The target was the type II toxin-antitoxin system HicB family antitoxin from Fusobacterium necrophorum.

Target sequence: MKIIKQIVVFEKENNGYYVFLPEYPDIFTGGGPSKEDARYMIKDRLCCEVFWNQKFPLVTNKTIDDYKNNISKDCFIEEICFYYDIFVKKHWK

Starting minibinder: SEMEKKLEKLYKLLNKLRKEFQKEANETLAAVPKEEMTEEGEKVGEKYKKKLKKAIEERMPPEIAKEIGRKADHLVQVLLNALIYNAKR

Co-folded model of the target and the binder:
């Protein structure tokens, strides 16, 4: 069972969030309007990356502290940790 | 095994098609006004869903092709939605 653990930045916008991985900023999505919807969207996007890219590192060695000083005040940063296989089974019909 | 080698070759092809999809989607979205981006982006998405389905069906037994094909459709849609969102920012 594959665990995904990544640092994610949520940038607040008018009606939602721009969400991206600061370690891999080409991995992004939009989500919202709630934070929970945005978390769902980036988890889904991460599962897609894991499926498409068999060499993608599932677990980062970075922490929130590695990025705190480089985010704007309209952003928040989270460590997102979840099981790839459980997410896909539940949500990819 | 032979199936594992087939799957490895398939995933390399699917990843190549994903990169082509991203390039074409980004070029299309850059060339149209914001109000047309969803419709024009979806056309590119459907084109590549068909390309992925064809590639999978040509290379996999039907039961496996159906399962991988559903995942490929979802993957295209998730990426397309992200690209459209970013283009509309």

All structures and changes in binding described here were computed, not measured.

The first round made G45→A in the binder's second helix and was expected to leave affinity about the same. Neither glycine nor alanine made steady contact with the target, and the starting design was kept.

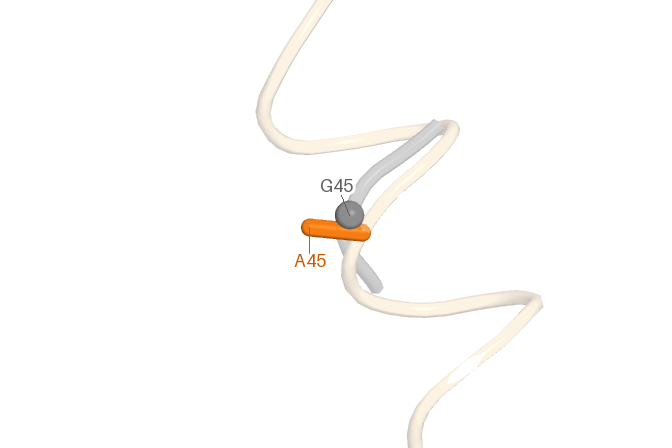
G45→A, with the old side chain gray and the new one orange; target residues, blue in close-ups, are too distant to appear here. Each close-up shows one of several predicted models, with close polar atoms joined by dashes; the text counts only contacts that most of the models share.

Round 2 combined Y11→F/Q22→E/K71→M/N86→A and was expected to enhance affinity. In the binder's first helix, F11 kept the tyrosine's contact with target F51 and also reached W52, while position 22 stayed off the interface. In the third helix, M71 held on to target F51 but lost W92, and A86 lay against target F28 as the asparagine had. Less polar side chains may suit these aromatic surfaces, though no single substitution could be credited. This became the best design so far.

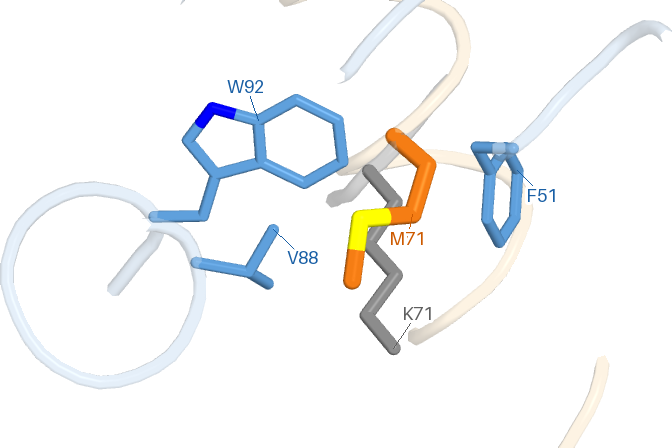
K71→M beside target F51, V88 and W92.

In round 3, F11→L/N15→P/R70→H/L79→A was expected to reduce affinity sharply. L11 lost the ring's contacts with target F51 and W52 and only grazed Q54. Hydrogen bonds from binder positions 15 and 70 to the backbone of target W52 and K93, respectively, disappeared, and A79 no longer reached target R45. Proline may also have disturbed the first helix. The set was discarded.

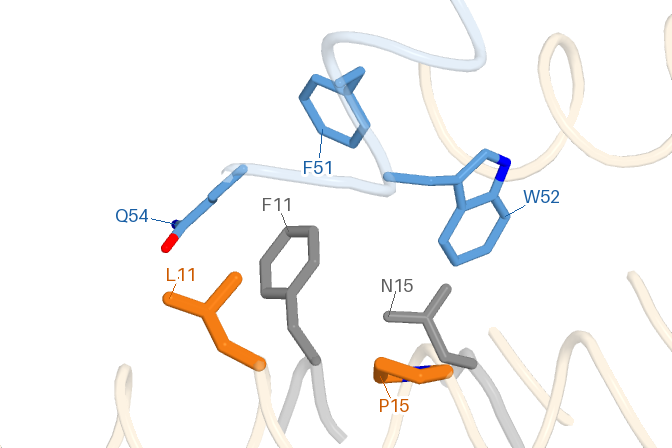
F11→L/N15→P near target F51, W52 and Q54.

A large expected reduction in affinity followed A72→K/V78→M/A82→H/R89→N in round 4, and the set was dropped. The binder adopted a different pose. H82 left the alanine's site on target F28 and T29 to hydrogen-bond with D44 and W92, while M78 moved from target R45 and C48 to M41 and D44. K72 lost target W52, and N89 lost the salt bridges to target E11 and E13. Larger side chains may have fitted the original pose poorly, just as its charge pairing was removed.

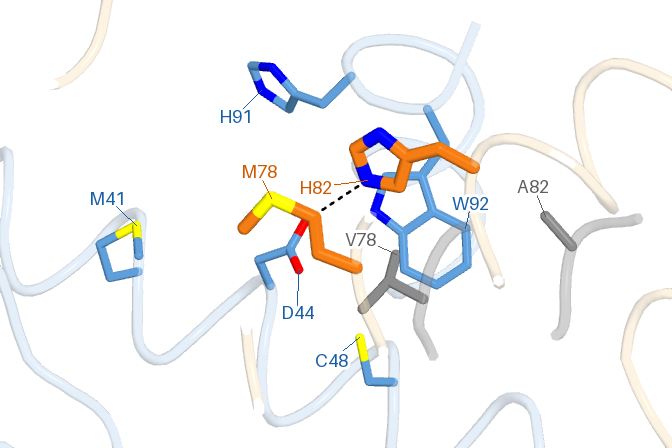
A82→H/V78→M near target M41, D44, C48 and W92, with the old binder laid onto the new pose.

Round 5 tested N15→K/L83→F/Y85→L/A86→V, which was expected to reduce affinity greatly. Binder Y85 had rested on target E13, Y17, Y18 and G30, hydrogen-bonding to E13 and the Y17 backbone. Leucine, with neither ring nor hydroxyl, kept only G30. K15 also lost the bond to the backbone of target W52. Added packing of F83 on target F28 and of V86 on target Y18 apparently did not compensate, and nothing was kept.

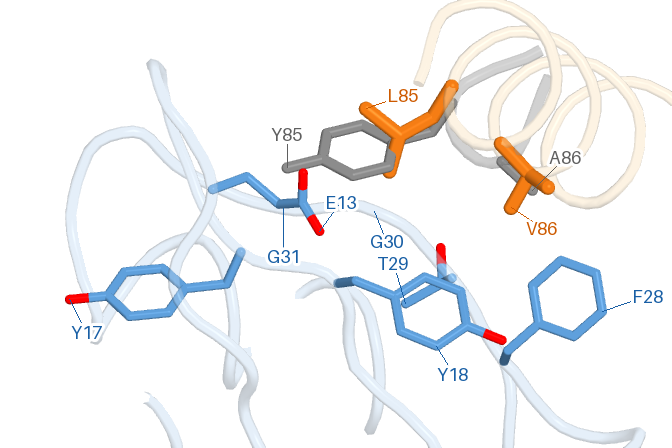
Y85→L/A86→V near target E13, Y17, Y18, F28 and G30.

With M71→V/L79→Q/Y85→G in round 6, affinity was expected to fall steeply. Glycine gave up all of the tyrosine's contacts and is also a poor helix former. Q79 only brushed target R45, where leucine had packed. V71 touched both target F51 and W92, so position 85 seemed the likeliest cause. These substitutions were left behind.

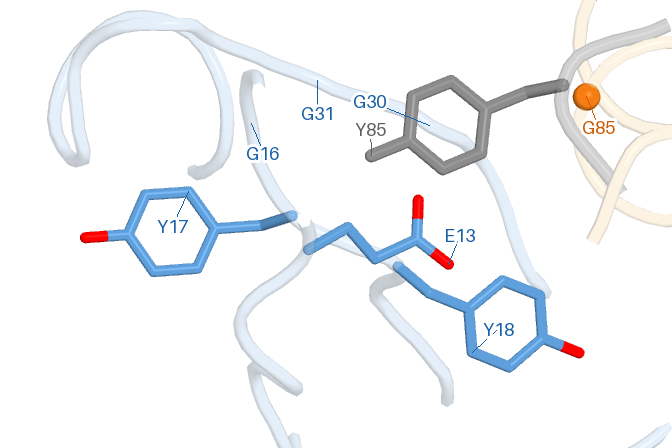
Y85→G facing target E13, Y17, Y18 and G30.

L14→Y/M71→L/H74→V, in round 7, was expected to reduce affinity by a wide margin and was not adopted. Binder H74 had hydrogen-bonded to target D44 and W92. Valine still touched W92 but could form neither bond, plausibly leaving the acidic D44 without a partner. Y14 made weaker contact with target W52 than leucine had, while L71 sat on target F51 much like methionine.

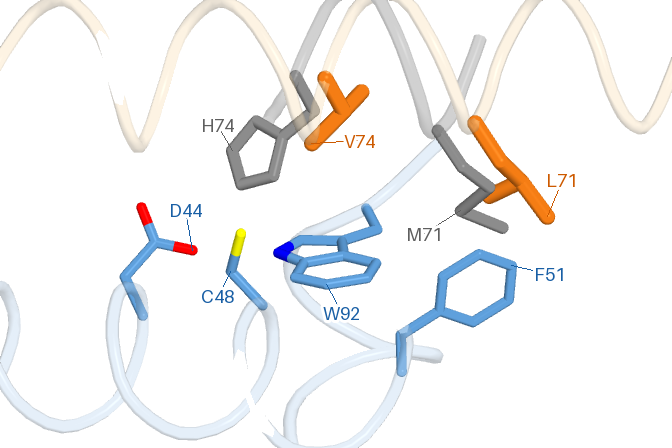
H74→V/M71→L near target D44, C48, F51 and W92.

Round 8 brought F11→V/R70→E/Y85→L and a large expected reduction in affinity. V11 lost target F51 and scarcely reached W52, and E70 lost the hydrogen bond to the backbone of target K93. L85 lay on target Y18 and G30 but made none of the tyrosine's hydrogen bonds. Removing aromatic rings from both ends of the interface probably contributed. The round 2 design remained the best so far.

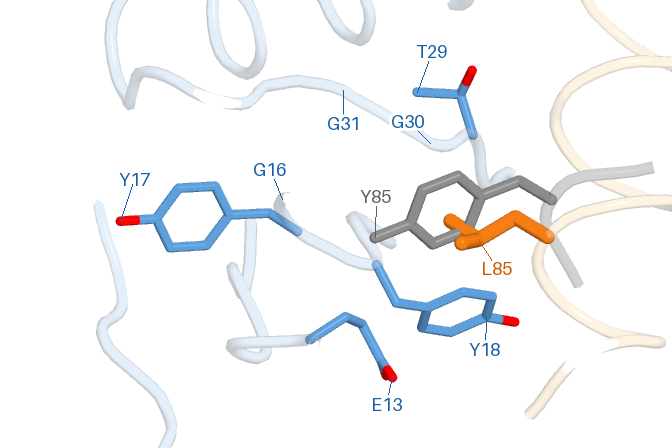
Y85→L near target E13, Y17, Y18 and G30.

For V78→I/N81→G/Y85→T/R89→I in round 9, the expectation was much reduced affinity. I78 kept target C48 and traded R45 for D44 and W92, and G81 lost a hydrogen bond to target T29. T85 touched only target G30, its hydroxyl presumably too close to the helix to replace the tyrosine's. I89 lay against target E13 but had no charge to pair with it or E11. The set was discarded.

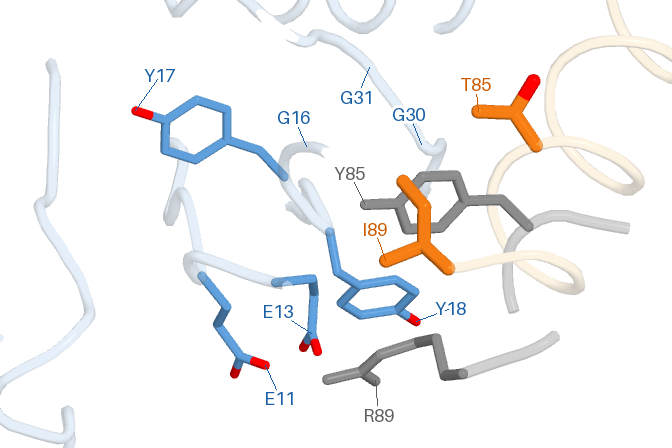
Y85→T/R89→I near target E11, E13, Y18 and G30.

Round 10 made the single substitution L75→A, which was expected to enhance affinity. Leucine, in the middle of the third helix, had contacted target C48 and W52. Alanine kept both and added F51. Binder I68 and A72 also settled onto target F51, and binder F11 reached target Q54, although binder L14 and A72 lost target W52 and binder L79 lost target R45. The smaller side chain probably let the helix sit closer to F51. This became the best design so far.

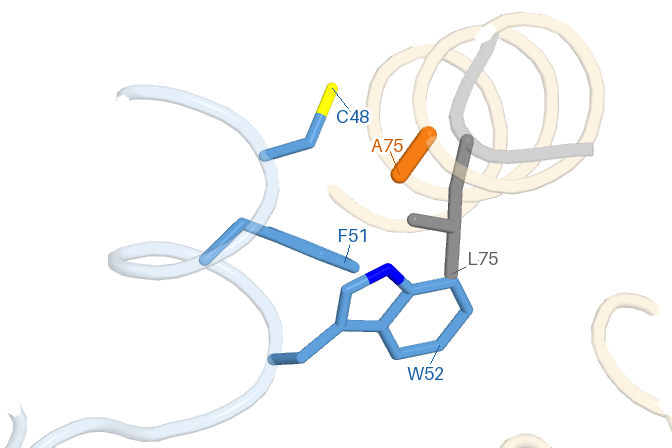
L75→A against target C48, F51 and W52.

Little change in affinity was expected from F11→Y/E39→K/M71→K in round 11. Y11 matched phenylalanine on target F51 and Q54, and position 39 stayed clear of the target. K71 lay on target F51 and W92, as methionine did in the round 10 design, presumably through the hydrocarbon part of its side chain. The round 10 design was retained.

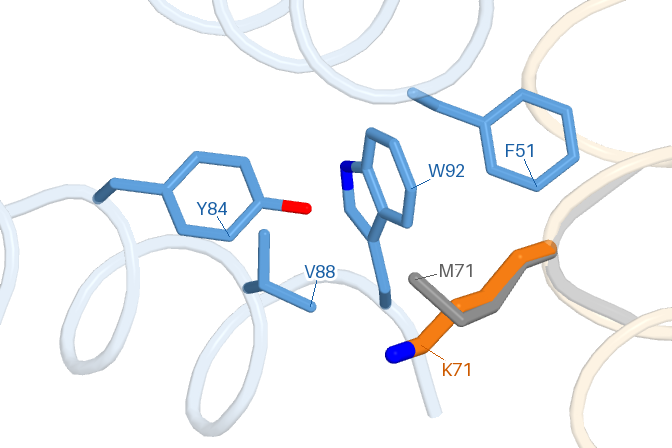
M71→K beside target F51, Y84, V88 and W92.

A75→E, alone in round 12, was expected to reduce affinity severely. Glutamate touched target C48 and W52 and even hydrogen-bonded to W52, but target F51 lost contact with binder positions 68, 72 and 75. Bulk and a negative charge in this largely nonpolar site probably outweighed the new bond. Alanine was kept.

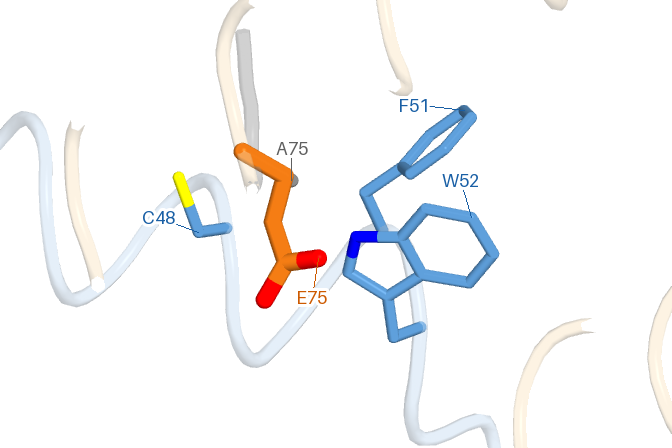
A75→E against target C48, F51 and W52.

Round 13 tried A75→M, also expected to reduce affinity, though less severely. Methionine contacted target C48 and W52, as leucine had, and the same contacts with target F51 were lost as with glutamate. Since an uncharged side chain did this too, size appeared to be the shared problem, with charge a likely extra cost for glutamate. Alanine stayed.

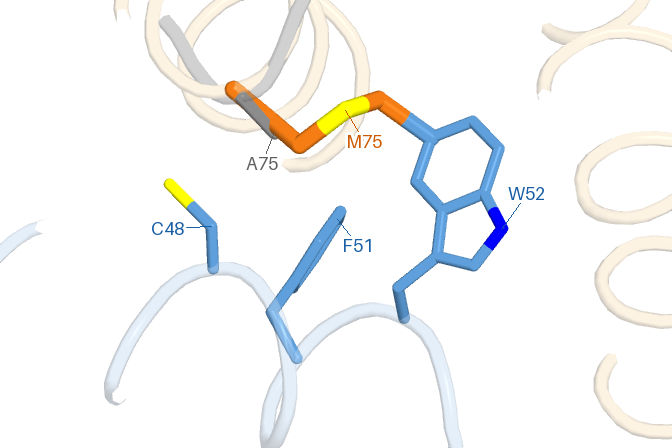
A75→M against target C48, F51 and W52.

In round 14, A72→L/A82→L/A86→I/R89→Y was expected to reduce affinity. L72 added target W52 to its contact with F51, but L82 lost target T29 while keeping F28, and I86 gained no partner beyond F28. Y89 made no steady contact, forfeiting the salt bridges to target E11 and E13, and binder R18 lost its salt bridge to target E49. Extra hydrophobic bulk apparently did not make up for these losses, and the set was dropped.

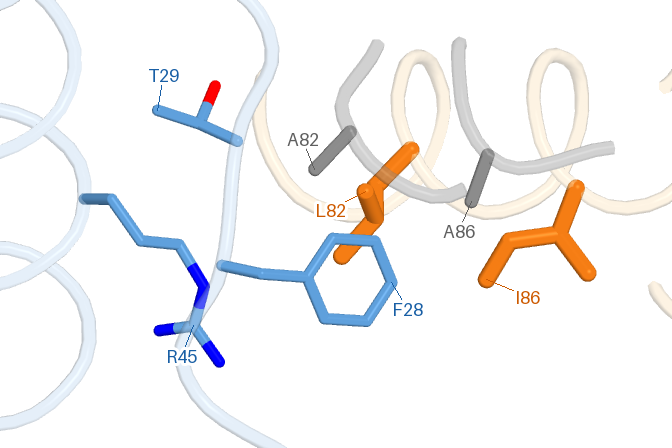
A82→L/A86→I near target F28, T29 and R45.

Affinity was expected to stay roughly level with K5→E/A55→L/R70→K/M71→E in round 15. Binder positions 5 and 55 were away from the target, and E71 packed on target F51 and W92 as methionine had. K70 lost the arginine's hydrogen bonds to the backbone of target W92 and K93, which suggested that they were dispensable. The best design so far was unchanged.

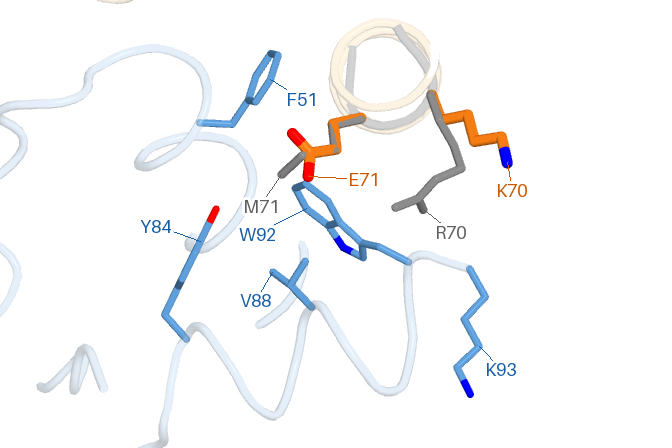
M71→E/R70→K near target F51, W92 and K93.

Round 16 introduced L14→I/E39→K/L52→M and was expected to enhance affinity. I14, like leucine, only skimmed target F51 and W52, K39 remained off the interface, and M52 gave up leucine's contact with target W52. These contacts did not explain the gain, which may have come from small shifts nearby. Binder N15 and L79 now packed on target W52, and binder A75 reached target W92. Binder R18 also lost its unfavorable proximity to target R45, along with its salt bridge to E49. This became the best design so far.

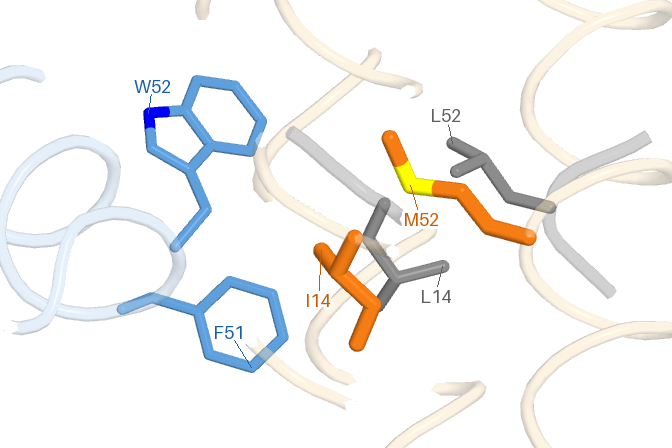
L14→I/L52→M near target F51 and W52.

F11→I/V76→E/L79→F/R89→E in round 17 was expected to reduce affinity drastically and was not kept. I11 retained target F51 and Q54 and added W52, F79 added target R45 to W52, and E76, like valine, only grazed W52. Binder I68 lost target F51. The likeliest cause was E89, which replaced the salt bridges to target E11 and E13 with a negative charge close to E13.

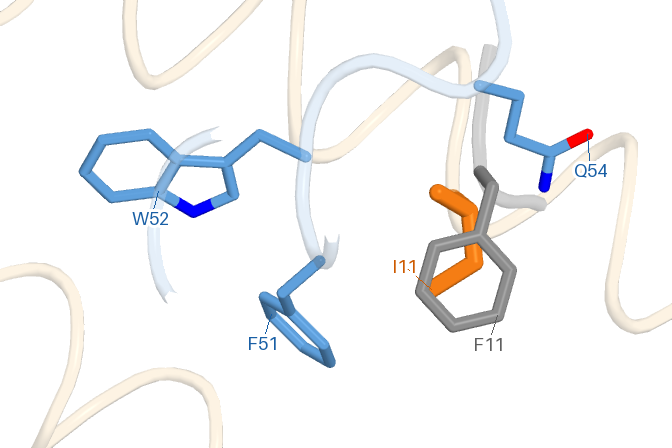
F11→I near target F51, W52 and Q54.

The best design overall came from round 16 and carried Y11→F/L14→I/Q22→E/E39→K/L52→M/K71→M/L75→A/N86→A. It had a confidently modelled interface and was expected to enhance affinity greatly over the start.

Final minibinder: SEMEKKLEKLFKLINKLRKEFEKEANETLAAVPKEEMTKEGEKVGEKYKKKMKKAIEERMPPEIAKEIGRMADHAVQVLLNALIYAAKR

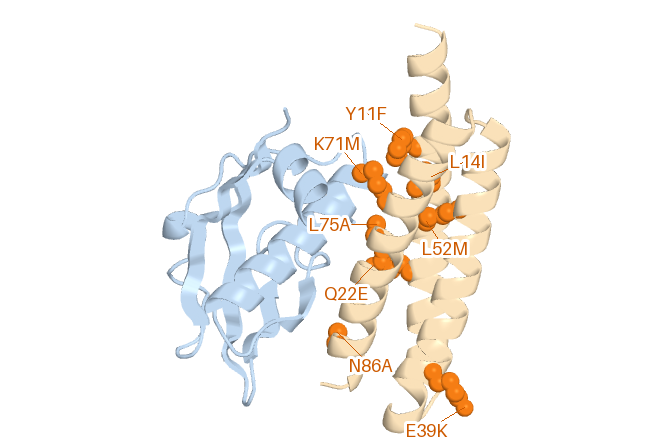
The final complex, with the target pale blue, the binder pale orange and side chains that differ from the start shown as orange spheres.

The predictions favored a binder whose third helix lay close against the target, from F51, W52 and W92 at one end to F28, Y18 and E13 at the other. The clearest preference, and the only one isolated by single substitutions, was for a small residue at binder position 75. Alanine outperformed leucine, methionine and especially glutamate, apparently by letting I68 and A72 reach target F51.

Evidence from combined substitutions favored several more side chains on the binder. These were phenylalanine or tyrosine at 11 against target F51, histidine at 74 to hydrogen-bond with target D44 and W92, and valine at 78 over target C48. Further along, they were alanines at 82 and 86 on target F28, tyrosine at 85 to cover target Y18 and G30 and bond to E13, and arginine at 89 to pair with target E11 and E13. Binder position 71 accepted methionine, lysine or glutamate, and 70 accepted lysine. The predictions weighed against bulk or negative charge at 75, and every design that removed the ring at 11 or replaced H74, Y85 or R89 fared worse.